An 88-residue helical minibinder starts with no settled place on its target, translation initiation factor 2 subunit beta from an unclassified Candidatus Bathyarchaeota archaeon. Nothing here is measured: every structure and every effect on binding is a prediction model's best guess.

The target: MEDKYLKSLDRALEKIPKKSISAERFEEPKPEIMVFGRSKTMVANFADIAKRLNRDPQHILKFLSKELATKCNFDGQRVFFQGKFQEEPITRLLHIYITNYVVCPICHRPDTKVEKSGRYLSLVCEACGAKSPARPL

The starting design: SEAREKEIRLLKVLSKQQLEDILYRLDEIEKIKDKKERKEAVKEFADFLAKFEILKELKDFIIDNPEYFLRMLRQLKRDIRRLIRKKQ

Modelled complex:
Amino acid sequence: MEDKYLKSLDRALEKIPKKSISAERFEEPKPEIMVFGRSKTMVANFADIAKRLNRDPQHILKFLSKELATKCNFDGQRVFFQGKFQEEPITRLLHIYITNYVVCPICHRPDTKVEKSGRYLSLVCEACGAKSPARPL
Amino acid sequence: SEAREKEIRLLKVLSKQQLEDILYRLDEIEKIKDKKERKEAVKEFADFLAKFEILKELKDFIIDNPEYFLRMLRQLKRDIRRLIRKKQ
């Protein structure tokens, strides 16, 4: 009896989308920060960060620019912020961004993407298959 | 214990509205006193689950084993209520 039930559950579980990320624990990407003079802060690995989070770089930059109250220039790999910012504030803001906009609200994994659903954006979890409303900036 | 862990994994992928729809139907089944009517309601519930891509694999088991399903009904409802509270 229970063996038949377990087999039915196993067949159902096989239909859940396989995780796009290996079984490794997720480690939040660390920004590589350099300050040039007194007027600019660079994040050297910004494109790699956006790729690892599977997010539009402009979406992340809109959040960061707003929170840092400054302008940025993205060259396709690196981002330059106007002003002198330490690594800790930028790392903290990235953590907030990941927690609020990347982590699946149901399974708490970061394996998500954004899809357009009519006029709304949906957060689609590739680890558990859940669809949730995307949180606005 | 193993079965319950797997059940919770399946339920976690459902939306809040889907969980609420399931919970409503389970509540209605529990209210039925007549054994014949309750078994028919369990069959209708199995047909409802078949509308979900991931849950349709459970249909045949529930139809074939309605008494086993009824024994787990209260625990299943508690687990669903807990999951609904965690969703936005």

Each round makes a few swaps in the template, the best design so far. Swaps always name binder residues. Whenever the template cannot be placed reliably, we cannot say what the old side chains touch.

## Round 1: Helix 1

A3L+E7Q enlarges an alanine and neutralizes a glutamate, neither with known partners. What does that do to binding?

No effect is predicted. L3 lies against target E2, Y5 and L6, while Q7 hydrogen-bonds to target Y5 and meets L9. Leucine suits this largely greasy patch, but plausible contacts need not add up to a gain.

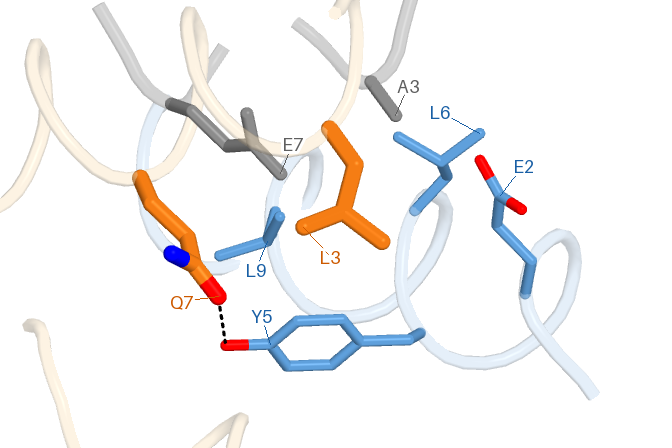
A3L+E7Q beside target E2, Y5, L6 and L9, with old side chains gray, new ones orange and target residues blue. These views use one predicted model apiece and draw its polar contacts as dashes; a bond that most other predictions lack is treated as absent in the text.

## Round 2: Three smaller side chains

I54V+F61A+M72V trims hydrophobic residues in a loop, helix 4 and helix 5. Does it strengthen or weaken the complex?

Neither, in the model. The variant also lacks a reliable placement, so we cannot conclude that these side chains are dispensable.

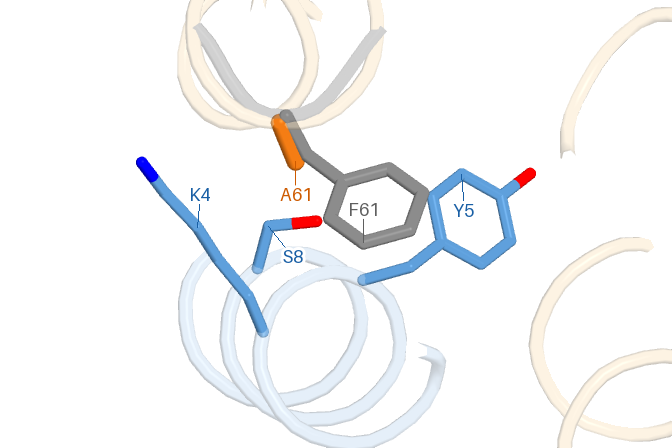
F61A near target K4, Y5 and S8, with the old binder overlaid on the new pose.

## Round 3: Opposite ends

E2Q+K86Y removes a charge near each end of the chain. What is the consequence for binding?

None, as computed. Q2 only grazes target L6 and Y86 finds no lasting partner, so both probably have little to contribute.

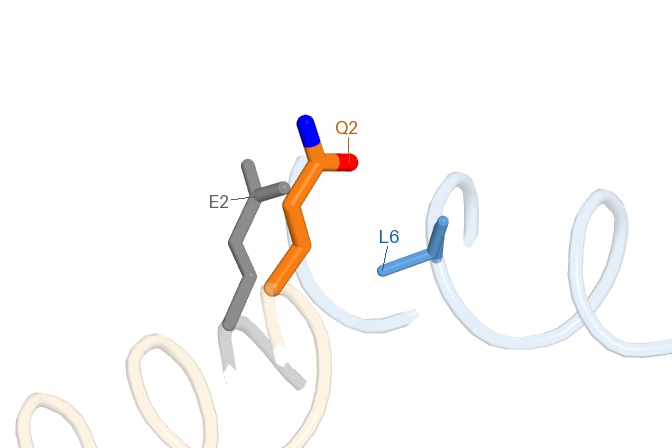
E2Q beside target L6.

## Round 4: Helix 1 and the tail

L10I+K87L reshapes a leucine in helix 1 and makes the tail greasier. Is the interaction likely to be reinforced?

No, it is predicted to stay as it is. I10 rests against target L9, A12 and L13, a natural setting for either isomer. L87 makes no consistent contact.

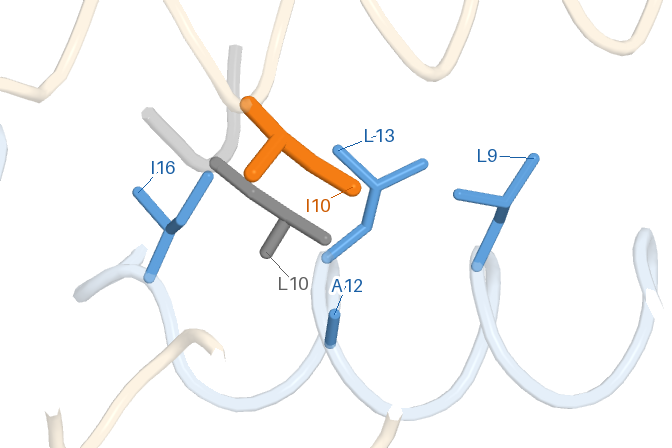
L10I with target L9, A12, L13 and I16.

## Round 5: Changing charges

K12E+L58R reverses a charge in helix 1 and adds one in helix 4. Does it compromise binding relative to the template?

Yes, the model says it does. No dependable contacts explain why. Arginine may suit position 58 poorly, but either swap could be responsible.

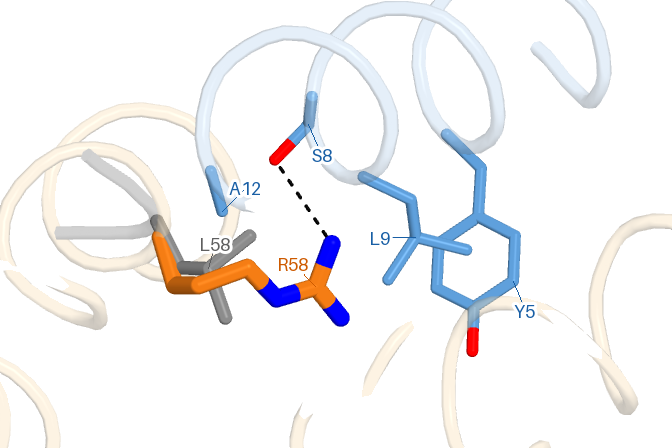
L58R near target Y5, S8, L9 and A12, with the old binder overlaid.

## Round 6: Positions 10 and 61

L10V+F61N shortens a leucine and replaces an aromatic ring with an amide. Does the variant hold the target more tightly?

Seemingly not; its predicted grip loosens. The pose is uncertain, and lost hydrophobic surface is an incomplete explanation, since round 2 gives up the same ring without a decline.

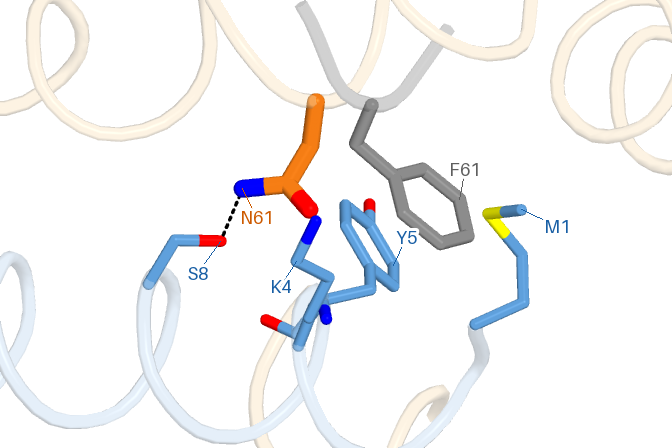
F61N near target M1, K4, Y5 and S8.

## Round 7: Basic side chains

A3K+K56R adds a lysine to helix 1 and keeps a positive charge in helix 4. What happens to binding?

The prediction shows no effect. K3 leans on target Y5 and L6, while R56 comes close to the like-charged target K15. Any benefit and repulsion may be small, or may cancel.

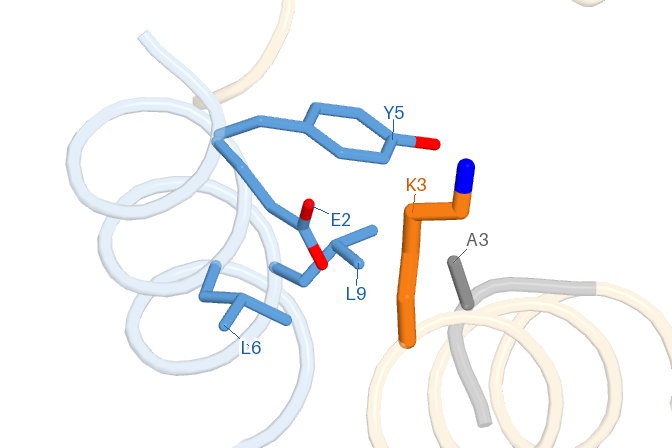
A3K with target E2, Y5, L6 and L9.

## Round 8: Helices 1 and 4

K6N+E57D+L58M removes a positive charge, shortens an acid and exchanges leucine for flexible methionine. Is the complex stronger or weaker?

Weaker, by the model's estimate, with no trustworthy pose to explain it. Asparagine and aspartate both favor helices less than the residues they replace, which might contribute.

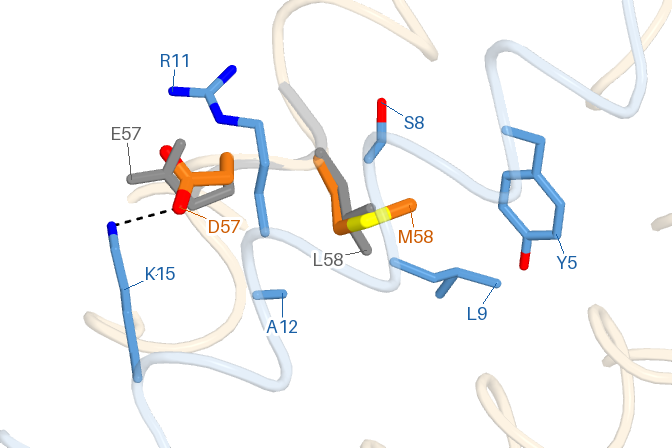
E57D+L58M near target Y5, L9, R11, A12 and K15, with the old binder overlaid.

## Round 9: Two lysines

K12R+K87L keeps the charge in helix 1 and removes one from the tail. What change in binding follows?

None is predicted, and the binder remains unplaced. K87L has now appeared in two variants that match the template, suggesting that it matters little.

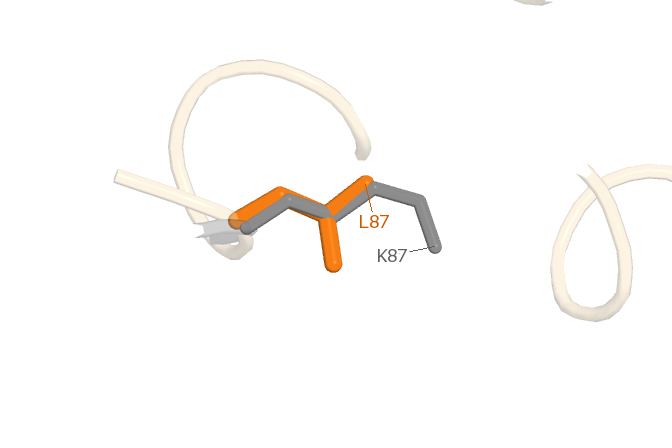
K87L with the old binder overlaid and no target residue close enough to draw.

## Round 10: Two acids and a leucine

E7A+L10I+E57D removes one acid, shortens another and revisits isoleucine at position 10. Should this reinforce the interaction?

No, the model leaves it about the same. A7 just brushes target Y5 and L9, and I10 again meets L9, A12 and L13. D57 touches target R11 and forms a salt bridge with K15, a sensible charge pairing that brings this combination no net gain.

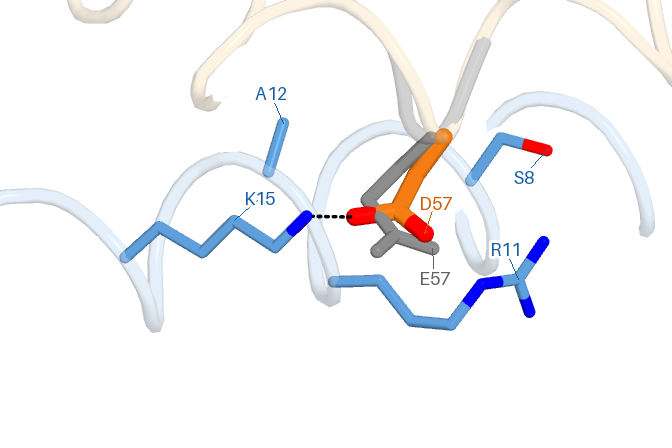
E57D near target S8, R11, A12 and K15, with the old binder overlaid.

## Round 11: Helices 4 and 5

E57R+Y68L reverses a charge in helix 4 and removes a ring from helix 5. Is binding compromised?

Yes, it is predicted to suffer. If position 57 faces target R11 and K15, as in round 10, arginine would be repelled. That is an inference, since this pose is unreliable and Y68L may also matter.

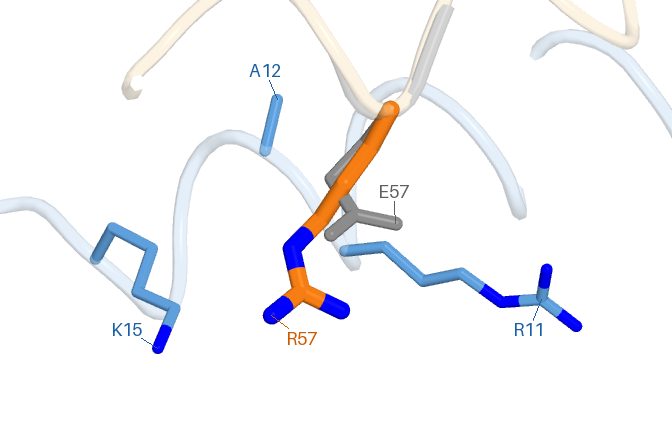
E57R near target R11, A12 and K15, with the old binder overlaid.

## Round 12: Three glutamates

E7N+E53L+E57D changes acids in helix 1, a loop and helix 4. Does the variant hold on more tightly?

Seemingly not; its modelled grip stays similar, with no clear contacts. E57D is again tolerated, so the other swaps in round 8 look more suspect.

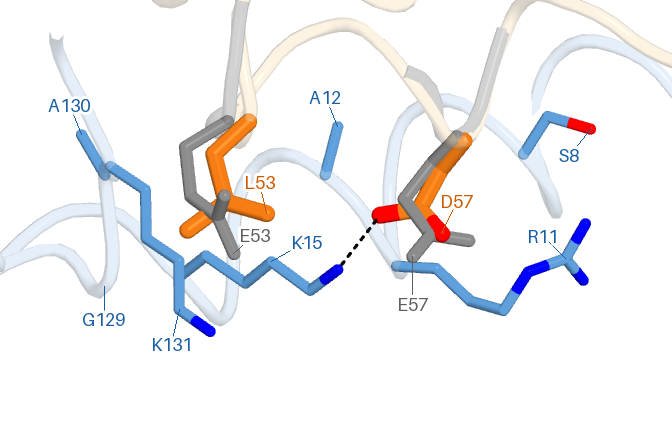
E53L+E57D near target R11, K15, G129, A130 and K131, with the old binder overlaid.

## Round 13: Positions 3 and 58

A3M+L58K puts methionine in helix 1 and lysine in helix 4. What does it mean for binding?

Binding is predicted to be impaired, and the pose is too uncertain to show why. Position 3 has tolerated large side chains, whereas variants with arginine, methionine or lysine at 58 all decline. Perhaps that site needs a branched hydrophobic residue.

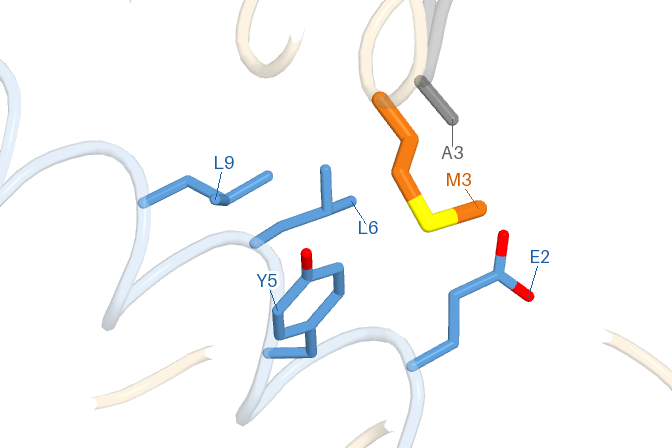
A3M near target E2, Y5, L6 and L9, with the old binder overlaid.

## Round 14: Rearranging bulk

L10F+E53M+F61L adds a ring to helix 1, makes a loop greasier and takes a ring from helix 4. Does it strengthen or weaken the complex?

It weakens the predicted complex. Without dependable contacts we can only guess that shape matters, since all three new residues are hydrophobic.

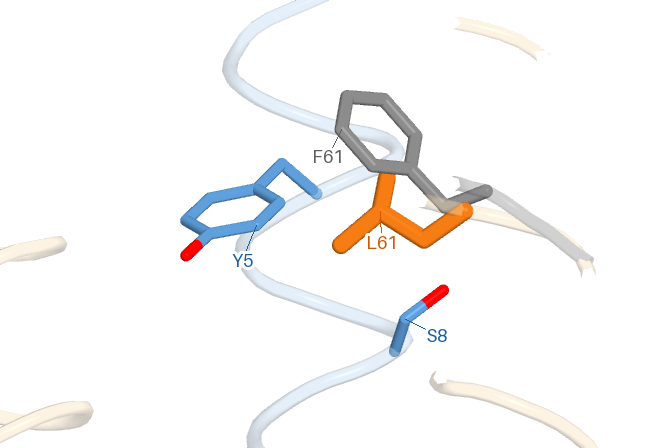
F61L near target Y5 and S8, with the old binder overlaid.

## Round 15: Along helix 1

A3L+K6F+E7W clusters large hydrophobic residues near the start of the chain. Which word describes the consequence for binding?

Decline, says the model, which offers no reliable placement. A3L is tolerated in round 1, so suspicion falls on the new rings or the charges they displace.

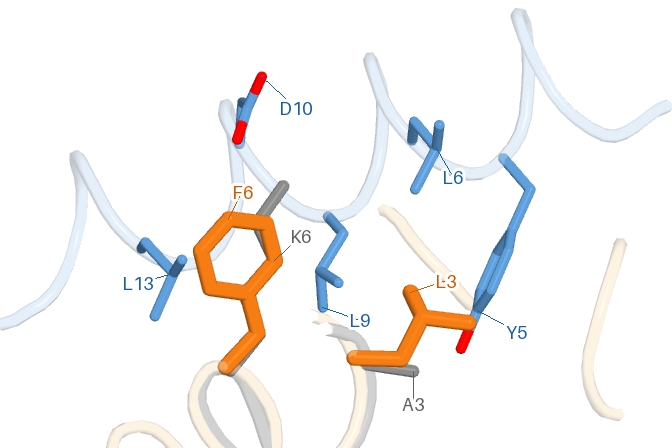
A3L+K6F near target Y5, L6, L9, D10 and L13, with the old binder overlaid.

## Round 16: Trading polarity

R9F+L10E+K56S reverses the polarity of two neighbors in helix 1 and shortens a residue in helix 4. Is the interaction likely to be reinforced?

No, it is predicted to be undermined. The pose is doubtful, but glutamate would poorly suit the greasy patch that I10 meets earlier. Valine and phenylalanine there also accompany declines, hinting at a need for both hydrophobicity and the right size.

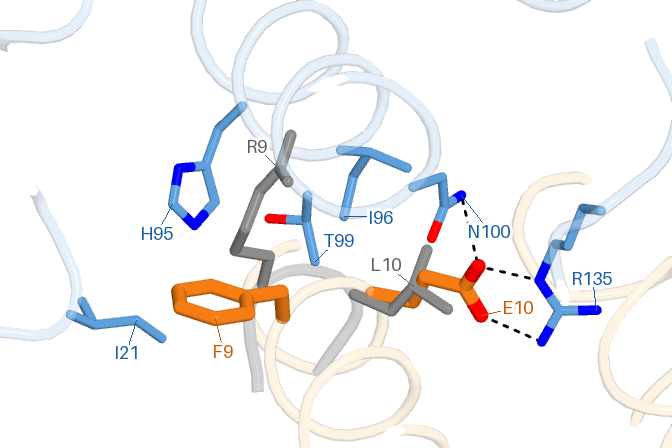
R9F+L10E near target I21, H95, I96, T99, N100 and R135, with the old binder overlaid.

## Round 17: Rings and a branch

E53Y+L58I+Y68W adds a ring to a loop, reshapes a leucine in helix 4 and enlarges a ring in helix 5. Does it compromise binding?

No, it matches the template in the prediction. Y53 lies against target K15, I58 against L9, and W68 against M1 and Y5. Tolerance of isoleucine fits the idea that position 58 prefers a branched hydrophobic residue.

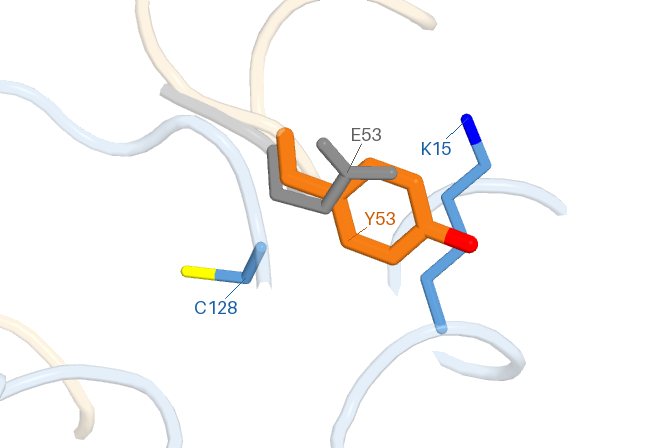
E53Y near target K15 and C128, with the old binder overlaid.

## Round 18: A loop and helix 3

S15N+K51M changes a serine after helix 1 and a lysine in helix 3, neither with known partners. Does this variant hold the target more tightly?

Seemingly yes, and by a large predicted margin, so it becomes the template. Binder N15 lightly brushes target T99, N100 and P105, while M51 nestles against target Y120 and P133. Methionine plausibly covers those rings without the cost of burying a charge, though neither swap is tested alone.

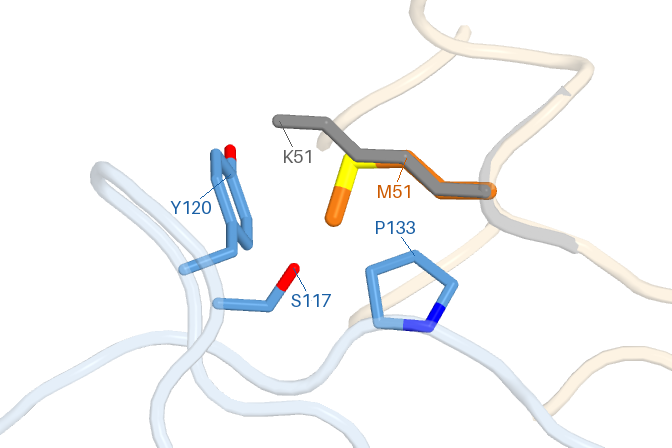
K51M near target S117, Y120 and P133, with the old binder overlaid.

## Round 19: Helices 1, 2 and 5

Consider V13H+Q17N+K77R. In the template, V13 touches target I16 and I106, Q17 lies against target N100 and R135 and hydrogen-bonds to the R135 backbone, and K77 has no regular partner. What happens to binding?

It improves greatly in the prediction, and these swaps are kept. H13 retains both isoleucine contacts. N17 stays against target N100 and R135, now hydrogen-bonding to both through its own backbone, while R77 remains unengaged.

Elsewhere, binder N15 settles against target N100 and gains a hydrogen bond to its backbone, while binder E53 loses a backbone hydrogen bond to target K15. Better seating around N100 may explain the gain, but no single swap can take the credit.

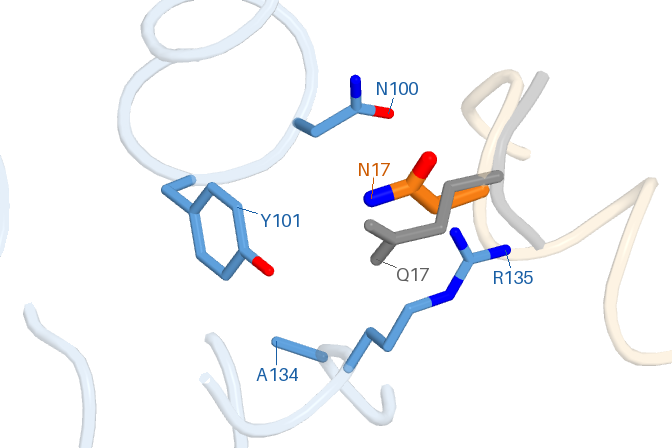
Q17N with target N100, Y101, A134 and R135.

## What the target wants

The best design carries S15N+K51M and V13H+Q17N+K77R. It is predicted to bind far better than the start, with a confidently modelled interface.

Its sequence: SEAREKEIRLLKHLNKNQLEDILYRLDEIEKIKDKKERKEAVKEFADFLAMFEILKELKDFIIDNPEYFLRMLRQLRRDIRRLIRKKQ

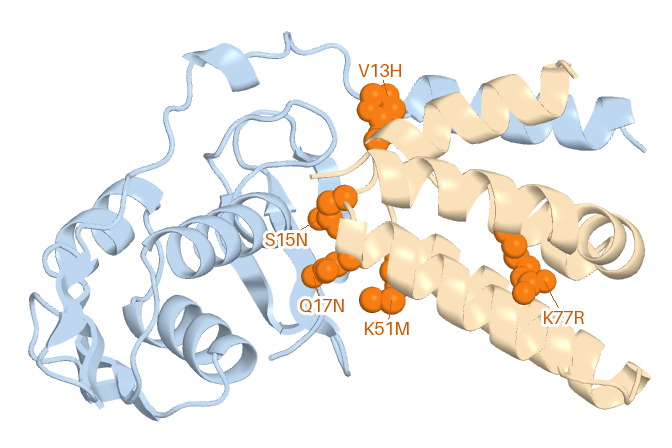
The final complex, with the target pale blue, the binder pale orange and the changed side chains as orange spheres.

The predictions favor hydrophobic cover for the target's first helix. Binder L10 and L58 together meet target L9, A12 and L13, and only variants with leucine or isoleucine at these positions hold their ground. Binder F61, Y68 and M72 gather around target Y5, to which binder E7 hydrogen-bonds. Alongside, binder H13 and I54 cover target I16 and I106.

A second hydrophobic patch, target Y120 and P133, takes binder F48 and M51, with F52 also against P133. Nearby, the model favors short polar side chains at binder positions 15 and 17, beside target N100. Binder Q18 and R25 add hydrogen bonds to target S132 and Y120, respectively.

Around these patches, the favored charges are complementary: binder K6 pairs with target D10, binder E57 with target R11 and K15, and binder E20 and D21 with target R135.

The predictions argue against charge at binder positions 10 and 58, a positive residue at 57, and crowding the start of helix 1 with aromatic rings, although each warning rests on combined swaps. What they favor most is an uncharged side chain at 51 together with a close polar fit around target N100 and R135.